Scientist: How does an antibody grip a largely helical surface where charges of both signs sit among small nonpolar side chains and tyrosines? That is the problem at this site on the ferric uptake regulation protein from Betaproteobacteria.

The target is: MEKFNNIAQLKDSGLKVTGPRLKILDLFETHAEEHLSAEDVYRILLEEGVEIGVATIYRVLTQFEQAGILQRHHFETGKAVYELDKGDHHDHIVCVKCGEVTEFHNPEIEALQDKIAEENGYRIVDHALYMYGVCSDCQAKGKR

The starting antibody Fv is: VH: EVTLKESGPALVKPTQTLTLTCTFSGFSLSNDDILFGWIRQPPGKALEWLANIFLDDIKWYNPSLKNRLTISKDTSKNQVVLTMTNMDPVDTATYYCARGENFAFDVWGQGTMVTVSS VL: DIQMTQSPSSLSASVGDRVTITCLASEDIYKVLAWYQQKPGKAPKLLIYAASKLQSGVPSRFSGSGSGTDYTLTISSLQPEDFATYYCQQYDNLPLTFGGGTKVEIK

Computed backbone of the complex, before any changes:
């Protein structure tokens, strides 16, 4: 049942159904709340006894991003990471101490971004907002 | 039998754009993960990866090169092309075209030496 | 970026010797490592991929081993054609990075 739904999703996205694509898609669905790098994907699959080459993983992740199945983020603290595209726009706060990621959406911030772009003669076609701070748990441990 | 041959200028002036062409023959379609890459080697120094392109046109670039790189292919001409902008004397190196699977490169061209000087 | 440190930078050996070259990664690369041979004026030649898998057409005297951050290329009985520079390359993560090389010279 679960794999049948993934087959339909790949076809609806215009992607050829392959073993690697099904396995990588299933991995992200079971880790739906996580942000995973290509290396994370490789490591998780290797621990499950699945051998998919690193180059294949990079290629499939790019295809899934282009097809709208995944969103790609490049946080200042690390490598590019991917997550399932939930259909909702989210901005991110990253803890510089532990790497915890908090997602948020604020329409007032979106409106200000549009206003600034218009004032400078631009129309926004895409944006990414990343904030970097120290989460409450790390503040408690490290005095702030 | 797959063979690769690089071609392009031997001498480039600082700030100019370098264009290198890799002509391939005996091309193999044995799996989806076949890719072409460009690697350079300054005289007496280690190899440095620049960029790669897959058969389906998916591309990656070395981020340290500040968007100076563009890779493309034209399969009708059996060519892979690298463009590198704003050349500097530190870019003097032998430039290799290579083919591989899974980022391990099993076929290399002979390389072309590019010198960047006034 | 994953840094690859090779040692030694050079070594002298005689035909028939067992030669060992090491490559240290700055973080775990999960055996996602290749070894190349390069002779003067020539392009690199792939010897080993996935840390231990022998490329087609490469003599069985070449072998690779290791895990984690520590990897080794071994030539069990050095032949005259094996005098060259050897490079390791990780491909666990982008950017792809190479070791500084190990030159094997005739004694």
């Amino acid at each position: 049942m679960e794999k049948f739904n993934n087959i339909a999703q790949l076809k609806d996205s215009g992607l050829k159904v392959t073993g690697p694509r099904l396995k990588i898609l299933d991995l992200f669905e079971t880790h739906a709340e996580e942000h995973l790098s290509a290396e994370d994907v490789y490591r998780i699959l290797l621990e499950e006894g699945v051998e998919i080459g690193v180059a294949t993983i990079y290629r499939v992740l790019t295809q899934f991003e282009q097809a709208g199945i995944l969103q790609r983020h490049h946080f200042e603290t690390g490598k590019a990471v991917y997550e399932l595209d939930k259909g909702d726009h989210h901005d991110h706060i990253v803890c510089v101490k532990c790497g915890e990621v908090t997602e948020f959406h604020n329409p007032e911030i979106e409106a200000l971004q549009d206003k600034i772009a218009e004032e400078n003669g631009y129309r926004i076609v895409d944006h990414a907002l990343y904030m970097y701070g120290v989460c409450s748990d790390c503040q408690a441990k490290g005095k702030r | 039998e797959v063979t690769l041959k690089e071609s392009g200028p031997a001498l480039v002036k600082p700030t100019q754009t370098l264009t290198l062409t890799c002509t391939f023959s005996g091309f193999s379609l044995s799996n989806d993960d076949i890719l072409f890459g460009w690697i350079r080697q300054p005289p007496g120094k280690a190899l440095e990866w620049l960029a790669n392109i897959f058969l389906d046109d998916i591309k990656w670039y070395n981020p340290s090169l500040k968007n100076r790189l563009t890779i493309s292919k034209d399969t009708s001409k059996n060519q892979v092309v690298l463009t590198m902008t704003n050349m500097d004397p530190v870019d003097t190196a032998t430039y290799y075209c290579a083919r591989g699977e899974n980022f391990a490169f099993d076929v290399w061209g002979q390389g072309t030496m590019v010198t960047v000087s006034s | 970026d994953i840094q690859m440190t090779q040692s030694p930078s050079s070594l002298s050996a005689s035909v028939g010797d067992r030669v060992t070259i090491t490559c240290l990664a700055s973080e775990d690369i999960y055996k996602v490592l290749a070894w190349y041979q390069q002779k003067p004026g020539k392009a690199p030649k792939l010897l080993i991929y996935a840390a231990s898998k022998l490329q087609s057409g490469v003599p069985s005297r070449f072998s690779g081993s290791g895990s984690g951050t520590d990897y080794t290329l071994t030539i069990s009985s050095l032949q005259p054609e094996d005098f060259a520079t050897y490079y390791c390359q990780q491909y666990d993560n982008l950017p792809l990075t190479f070791g500084g090389g190990t030159k094997v010279e005739i004694k």

Colleague: Nothing here is measured; every structure and every effect on binding is a computed prediction. H: and L: mark the binder's heavy and light chains, and target residues have no prefix. Numbering is sequential along each chain.

Scientist: In CDR-L3, L:N93 hydrogen-bonds to Y58 and rests against K79. Does L:N93->I reduce affinity?

Colleague: No, predicted affinity seems steady, so the starting design remains the incumbent, our best so far. Isoleucine lies against E39 instead, while the L:E27 salt bridge to K79 and the H:N102 packing against A55 disappear. The new contact may offset those losses.

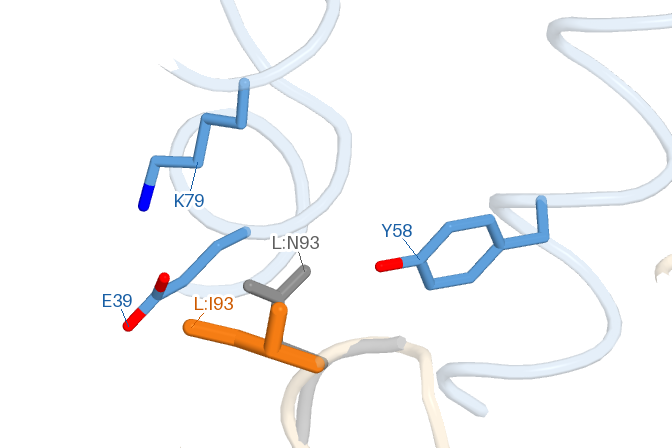
L:N93->I beside E39, Y58 and K79, with the old side chain gray, the new one orange and target residues blue. These views use one predicted model apiece and draw its polar contacts as dashes; the description keeps to bonds found in a majority of the models.

Scientist: H:I58, in CDR-H2, sits against R59, T62 and Q63. With H:I58->S, would binding suffer?

Colleague: Yes, it is predicted to suffer, and isoleucine stays. No reliable pose emerges, but serine is probably too small and polar to cover that stretch of helix.

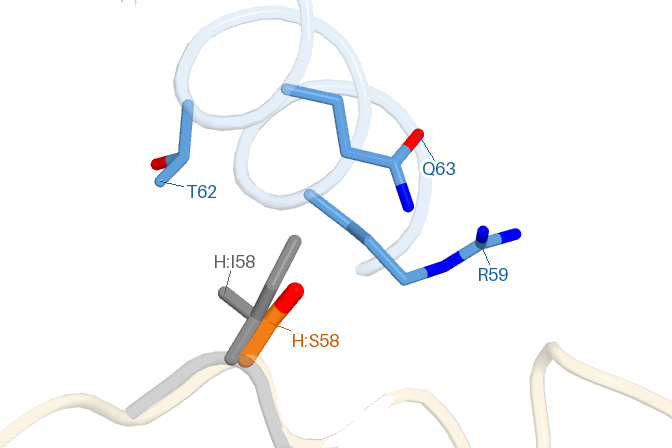
H:I58->S beside R59, T62 and Q63.

Scientist: Back to L:N93, with its partners Y58 and K79. Is it true that L:N93->Y binds more poorly than the incumbent?

Colleague: Yes, according to the prediction, so it is dropped. The ring may be hard to accommodate in this loop, though the placement is too uncertain to tell.

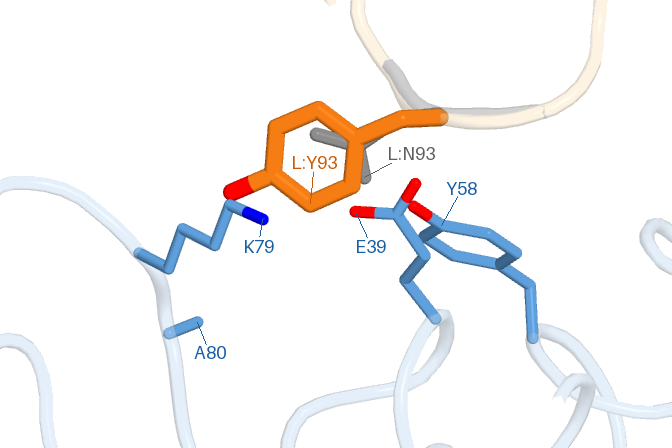
L:N93->Y with E39, Y58, K79 and A80.

Scientist: H:D56, in CDR-H2, lies against R59, forms a salt bridge with it and hydrogen-bonds to Q63. True or false: H:D56->T strengthens binding.

Colleague: False; predicted binding gets weaker, and aspartate stays. The variant has no dependable structure, but neutral threonine cannot form that salt bridge, a likely cost.

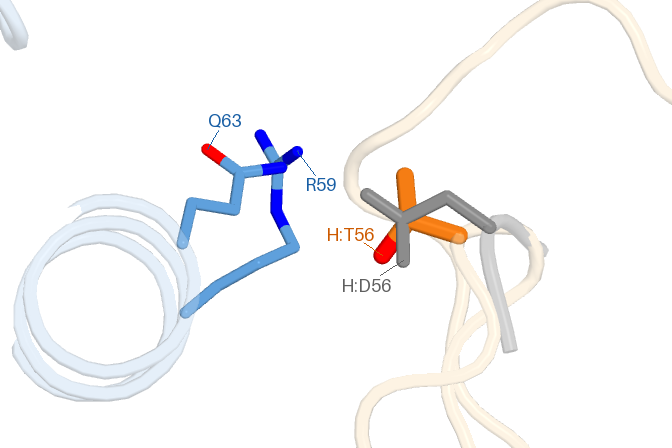
H:D56->T near R59 and Q63, with the variant laid onto the earlier design's pose.

Scientist: In CDR-H3, H:N102 touches G53 and A55 and hydrogen-bonds to the backbone of V54 and A55. How does H:N102->D stack up against the incumbent?

Colleague: Ahead on predicted binding, so it takes over. Aspartate keeps the G53 contact and backbone bonds, though not the packing against A55. V54 and A55 begin a helix, where exposed backbone NH groups plausibly prefer a negatively charged acceptor.

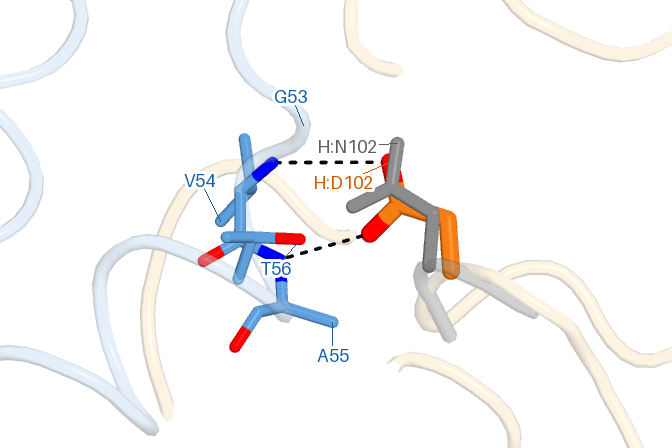
H:N102->D with G53, V54, A55 and T56.

Scientist: H:F54, in CDR-H2, lies against A55 and R59. Does H:F54->L reduce affinity?

Colleague: Yes, computed affinity seems to fall sharply, and the incumbent stands. Without a trustworthy pose, I can only suggest that branched leucine fits poorly where the flat ring lies.

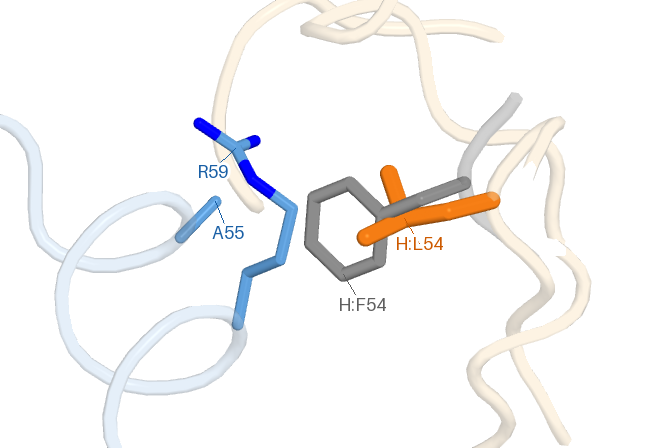
H:F54->L beside A55 and R59.

Scientist: This trial pairs H:I58->V with H:W60->L in CDR-H2. The isoleucine covers R59, T62 and Q63; the tryptophan now touches Y58 and R72 and hydrogen-bonds to T62. Would binding suffer?

Colleague: No, it is actually expected to improve, and both mutations carry forward. Valine keeps the same partners, while leucine only grazes Y58 and T62. These contacts don't explain the gain, and neither mutation can be credited alone.

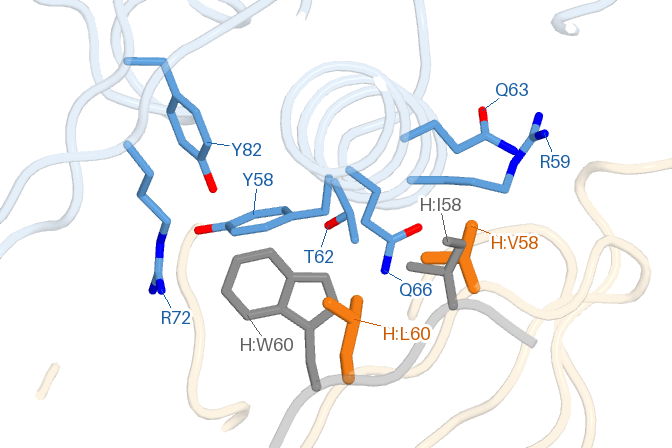
H:I58->V and H:W60->L with Y58, R59, T62, Q63 and R72.

Scientist: L:D92, in CDR-L3, touches E39, putting two acids close together. Is it true that L:D92->I binds more poorly than the incumbent?

Colleague: No, it is predicted to bind far more strongly and becomes the incumbent. Isoleucine fits against E39 and Y42, although L:N93 loses its hydrogen bond to Y58. Replacing charge repulsion with nonpolar packing probably accounts for the gain.

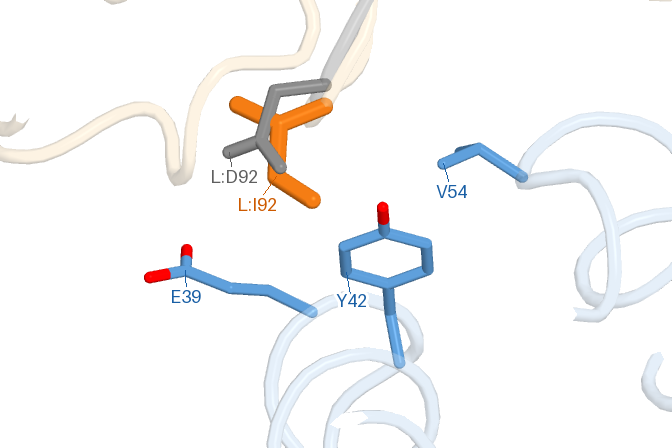
L:D92->I with E39, Y42 and V54.

Scientist: In CDR-H3, H:E101 just brushes A55, while H:D102 touches G53 and bonds to the V54 and A55 backbone. True or false: H:E101->L with H:D102->V strengthens binding.

Colleague: False; modelled binding weakens, so neither is kept. Both new side chains merely skim A55. Valine's inability to accept those hydrogen bonds is a likely cause, though the leucine may contribute.

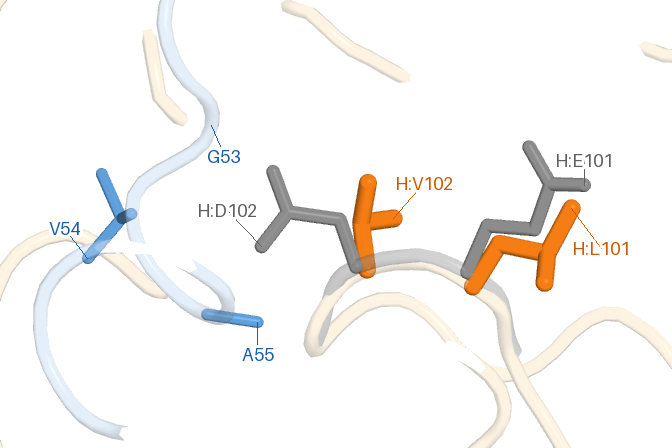
H:E101->L and H:D102->V beside G53, V54 and A55.

Scientist: H:D33, in CDR-H1, hydrogen-bonds to T56 and pairs with the charge of R59. L:Y30, in CDR-L1, now contacts E39, Y42 and R43. How does H:D33->E with L:Y30->V stack up?

Colleague: Roughly level in the prediction, so the incumbent stays. Glutamate preserves both interactions and adds packing against T56; valine retains Y42 and R43 but leaves E39. Salt bridges also appear from H:D56 to R21 and from L:D28 to R43. Gains and losses may cancel.

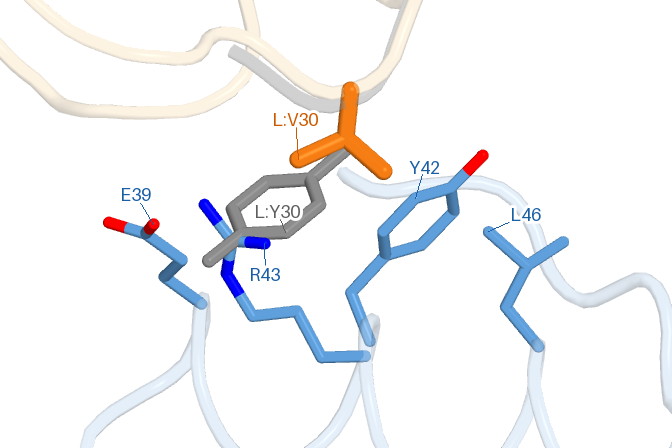
L:Y30->V with E39, Y42, R43 and L46.

Scientist: So L:Y30 still rests against E39, Y42 and R43. Does L:Y30->R reduce affinity?

Colleague: Yes, predicted affinity seems to decrease, and tyrosine remains. Arginine touches only R43, and H:D56 loses its packing against R59. Repulsion between the neighbouring arginines and reduced contact probably both matter.

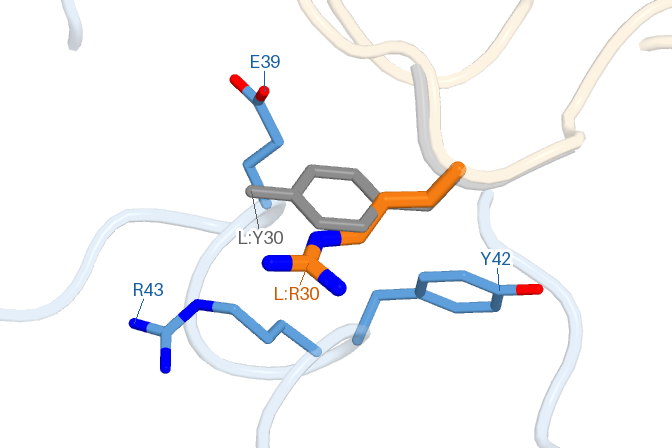
L:Y30->R beside E39, Y42 and R43.

Scientist: H:V58 covers R59, T62 and Q63. L:L94, in CDR-L3, leans on Y58 and hydrogen-bonds to it through the backbone. With H:V58->D and L:L94->W, would binding suffer?

Colleague: Yes, predicted binding suffers badly, and both are discarded. Aspartate hydrogen-bonds to Y58 and T62 and lies against Y58; tryptophan contacts A38 and Y58 without the backbone bond. H:F54 gains contact with Y58 as H:F103 loses it, and H:D56 loses its R59 packing and Q63 hydrogen bond. The pair seems to unsettle its neighbours, at a cost the new bonds don't repay.

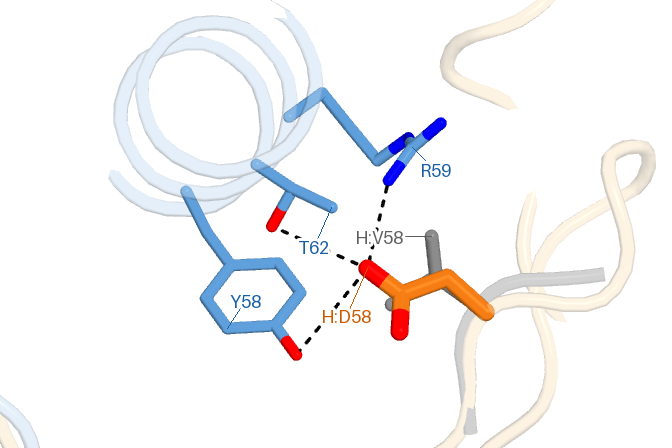
H:V58->D near Y58, R59 and T62, with the old binder laid onto the new pose.

Scientist: Take H:D102->I with L:L94->M. The aspartate meets G53 and the V54 and A55 backbone, and the leucine holds Y58. Is it true that this variant binds more poorly?

Colleague: Yes, as modelled, so the incumbent holds. Methionine preserves the packing and backbone bond with Y58, but isoleucine scarcely reaches A55. That points to the lost bonds at the helix start, without isolating them.

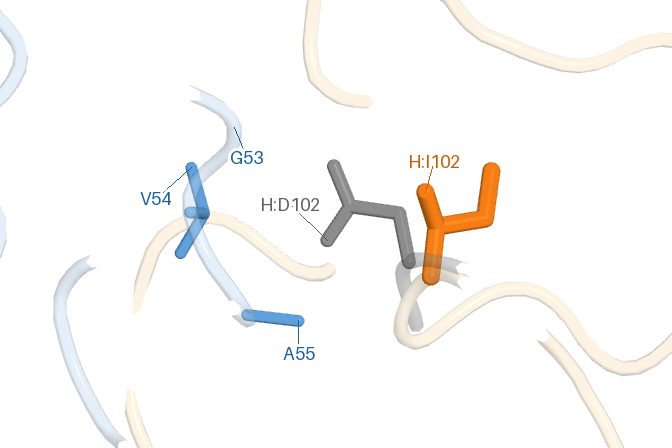
H:D102->I beside G53, V54 and A55.

Scientist: H:F54 touches A55 and R59, while L:N93 now hydrogen-bonds to E39 and contacts E39 and K79. True or false: H:F54->M with L:N93->Y strengthens binding.

Colleague: False; predicted binding is essentially unchanged, and neither is adopted. Methionine keeps the ring's partners, perhaps by flexing where leucine cannot, and tyrosine touches E39. L:E27 loses both its K79 salt bridge and its closeness to E39. The backbone bond to Y58 passes from L:L94 to L:I92, and both L:I92 and H:D102 gain packing against V54. Since L:N93->Y alone lowers the starting design's predicted binding, its effect probably depends on its surroundings.

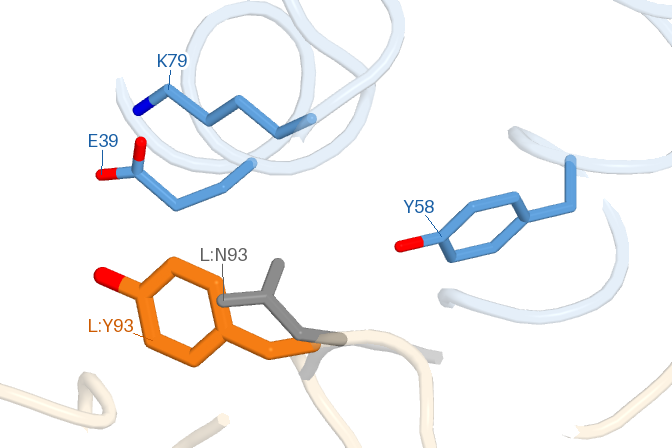
L:N93->Y beside E39, Y58 and K79.

Scientist: Which design is best overall?

Colleague: The one carrying H:I58->V, H:W60->L, H:N102->D and L:D92->I. It is predicted to bind far better than the start, with a confidently modelled interface.

Its sequence is: VH: EVTLKESGPALVKPTQTLTLTCTFSGFSLSNDDILFGWIRQPPGKALEWLANIFLDDVKLYNPSLKNRLTISKDTSKNQVVLTMTNMDPVDTATYYCARGEDFAFDVWGQGTMVTVSS VL: DIQMTQSPSSLSASVGDRVTITCLASEDIYKVLAWYQQKPGKAPKLLIYAASKLQSGVPSRFSGSGSGTDYTLTISSLQPEDFATYYCQQYINLPLTFGGGTKVEIK

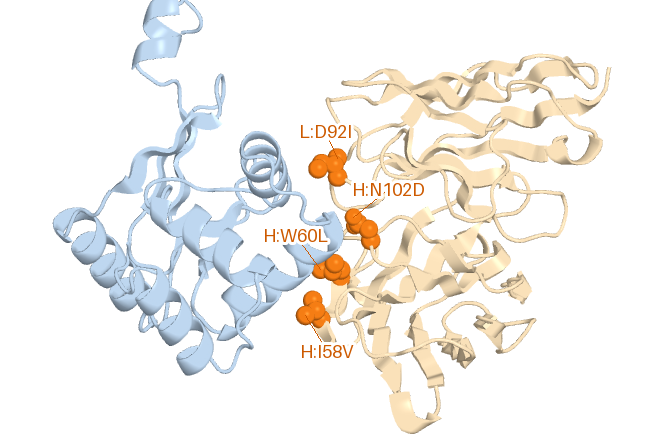
The whole final complex, with the target pale blue, the binder pale orange and side chains that differ from the start as orange spheres.

Scientist: What does this target want from a binder?

Colleague: The predictions favor carefully placed acids: H:D102 at the helix start formed by V54 and A55, and H:D33 and H:D56 around R59. Beside E39, they favor nonpolar L:I92 over an acid.

They also favor hydrophobic cover: H:F54 on A55 and R59, compact H:V58 along the helix, H:L60, H:F103 and L:L94 around Y58, and uncharged L:Y30 against Y42 and R43.

They argue against like charges facing E39 or R43, nonpolar replacements for H:D102, small polar ones for H:V58, and leucine in place of H:F54, though lessons drawn from paired mutations are less certain.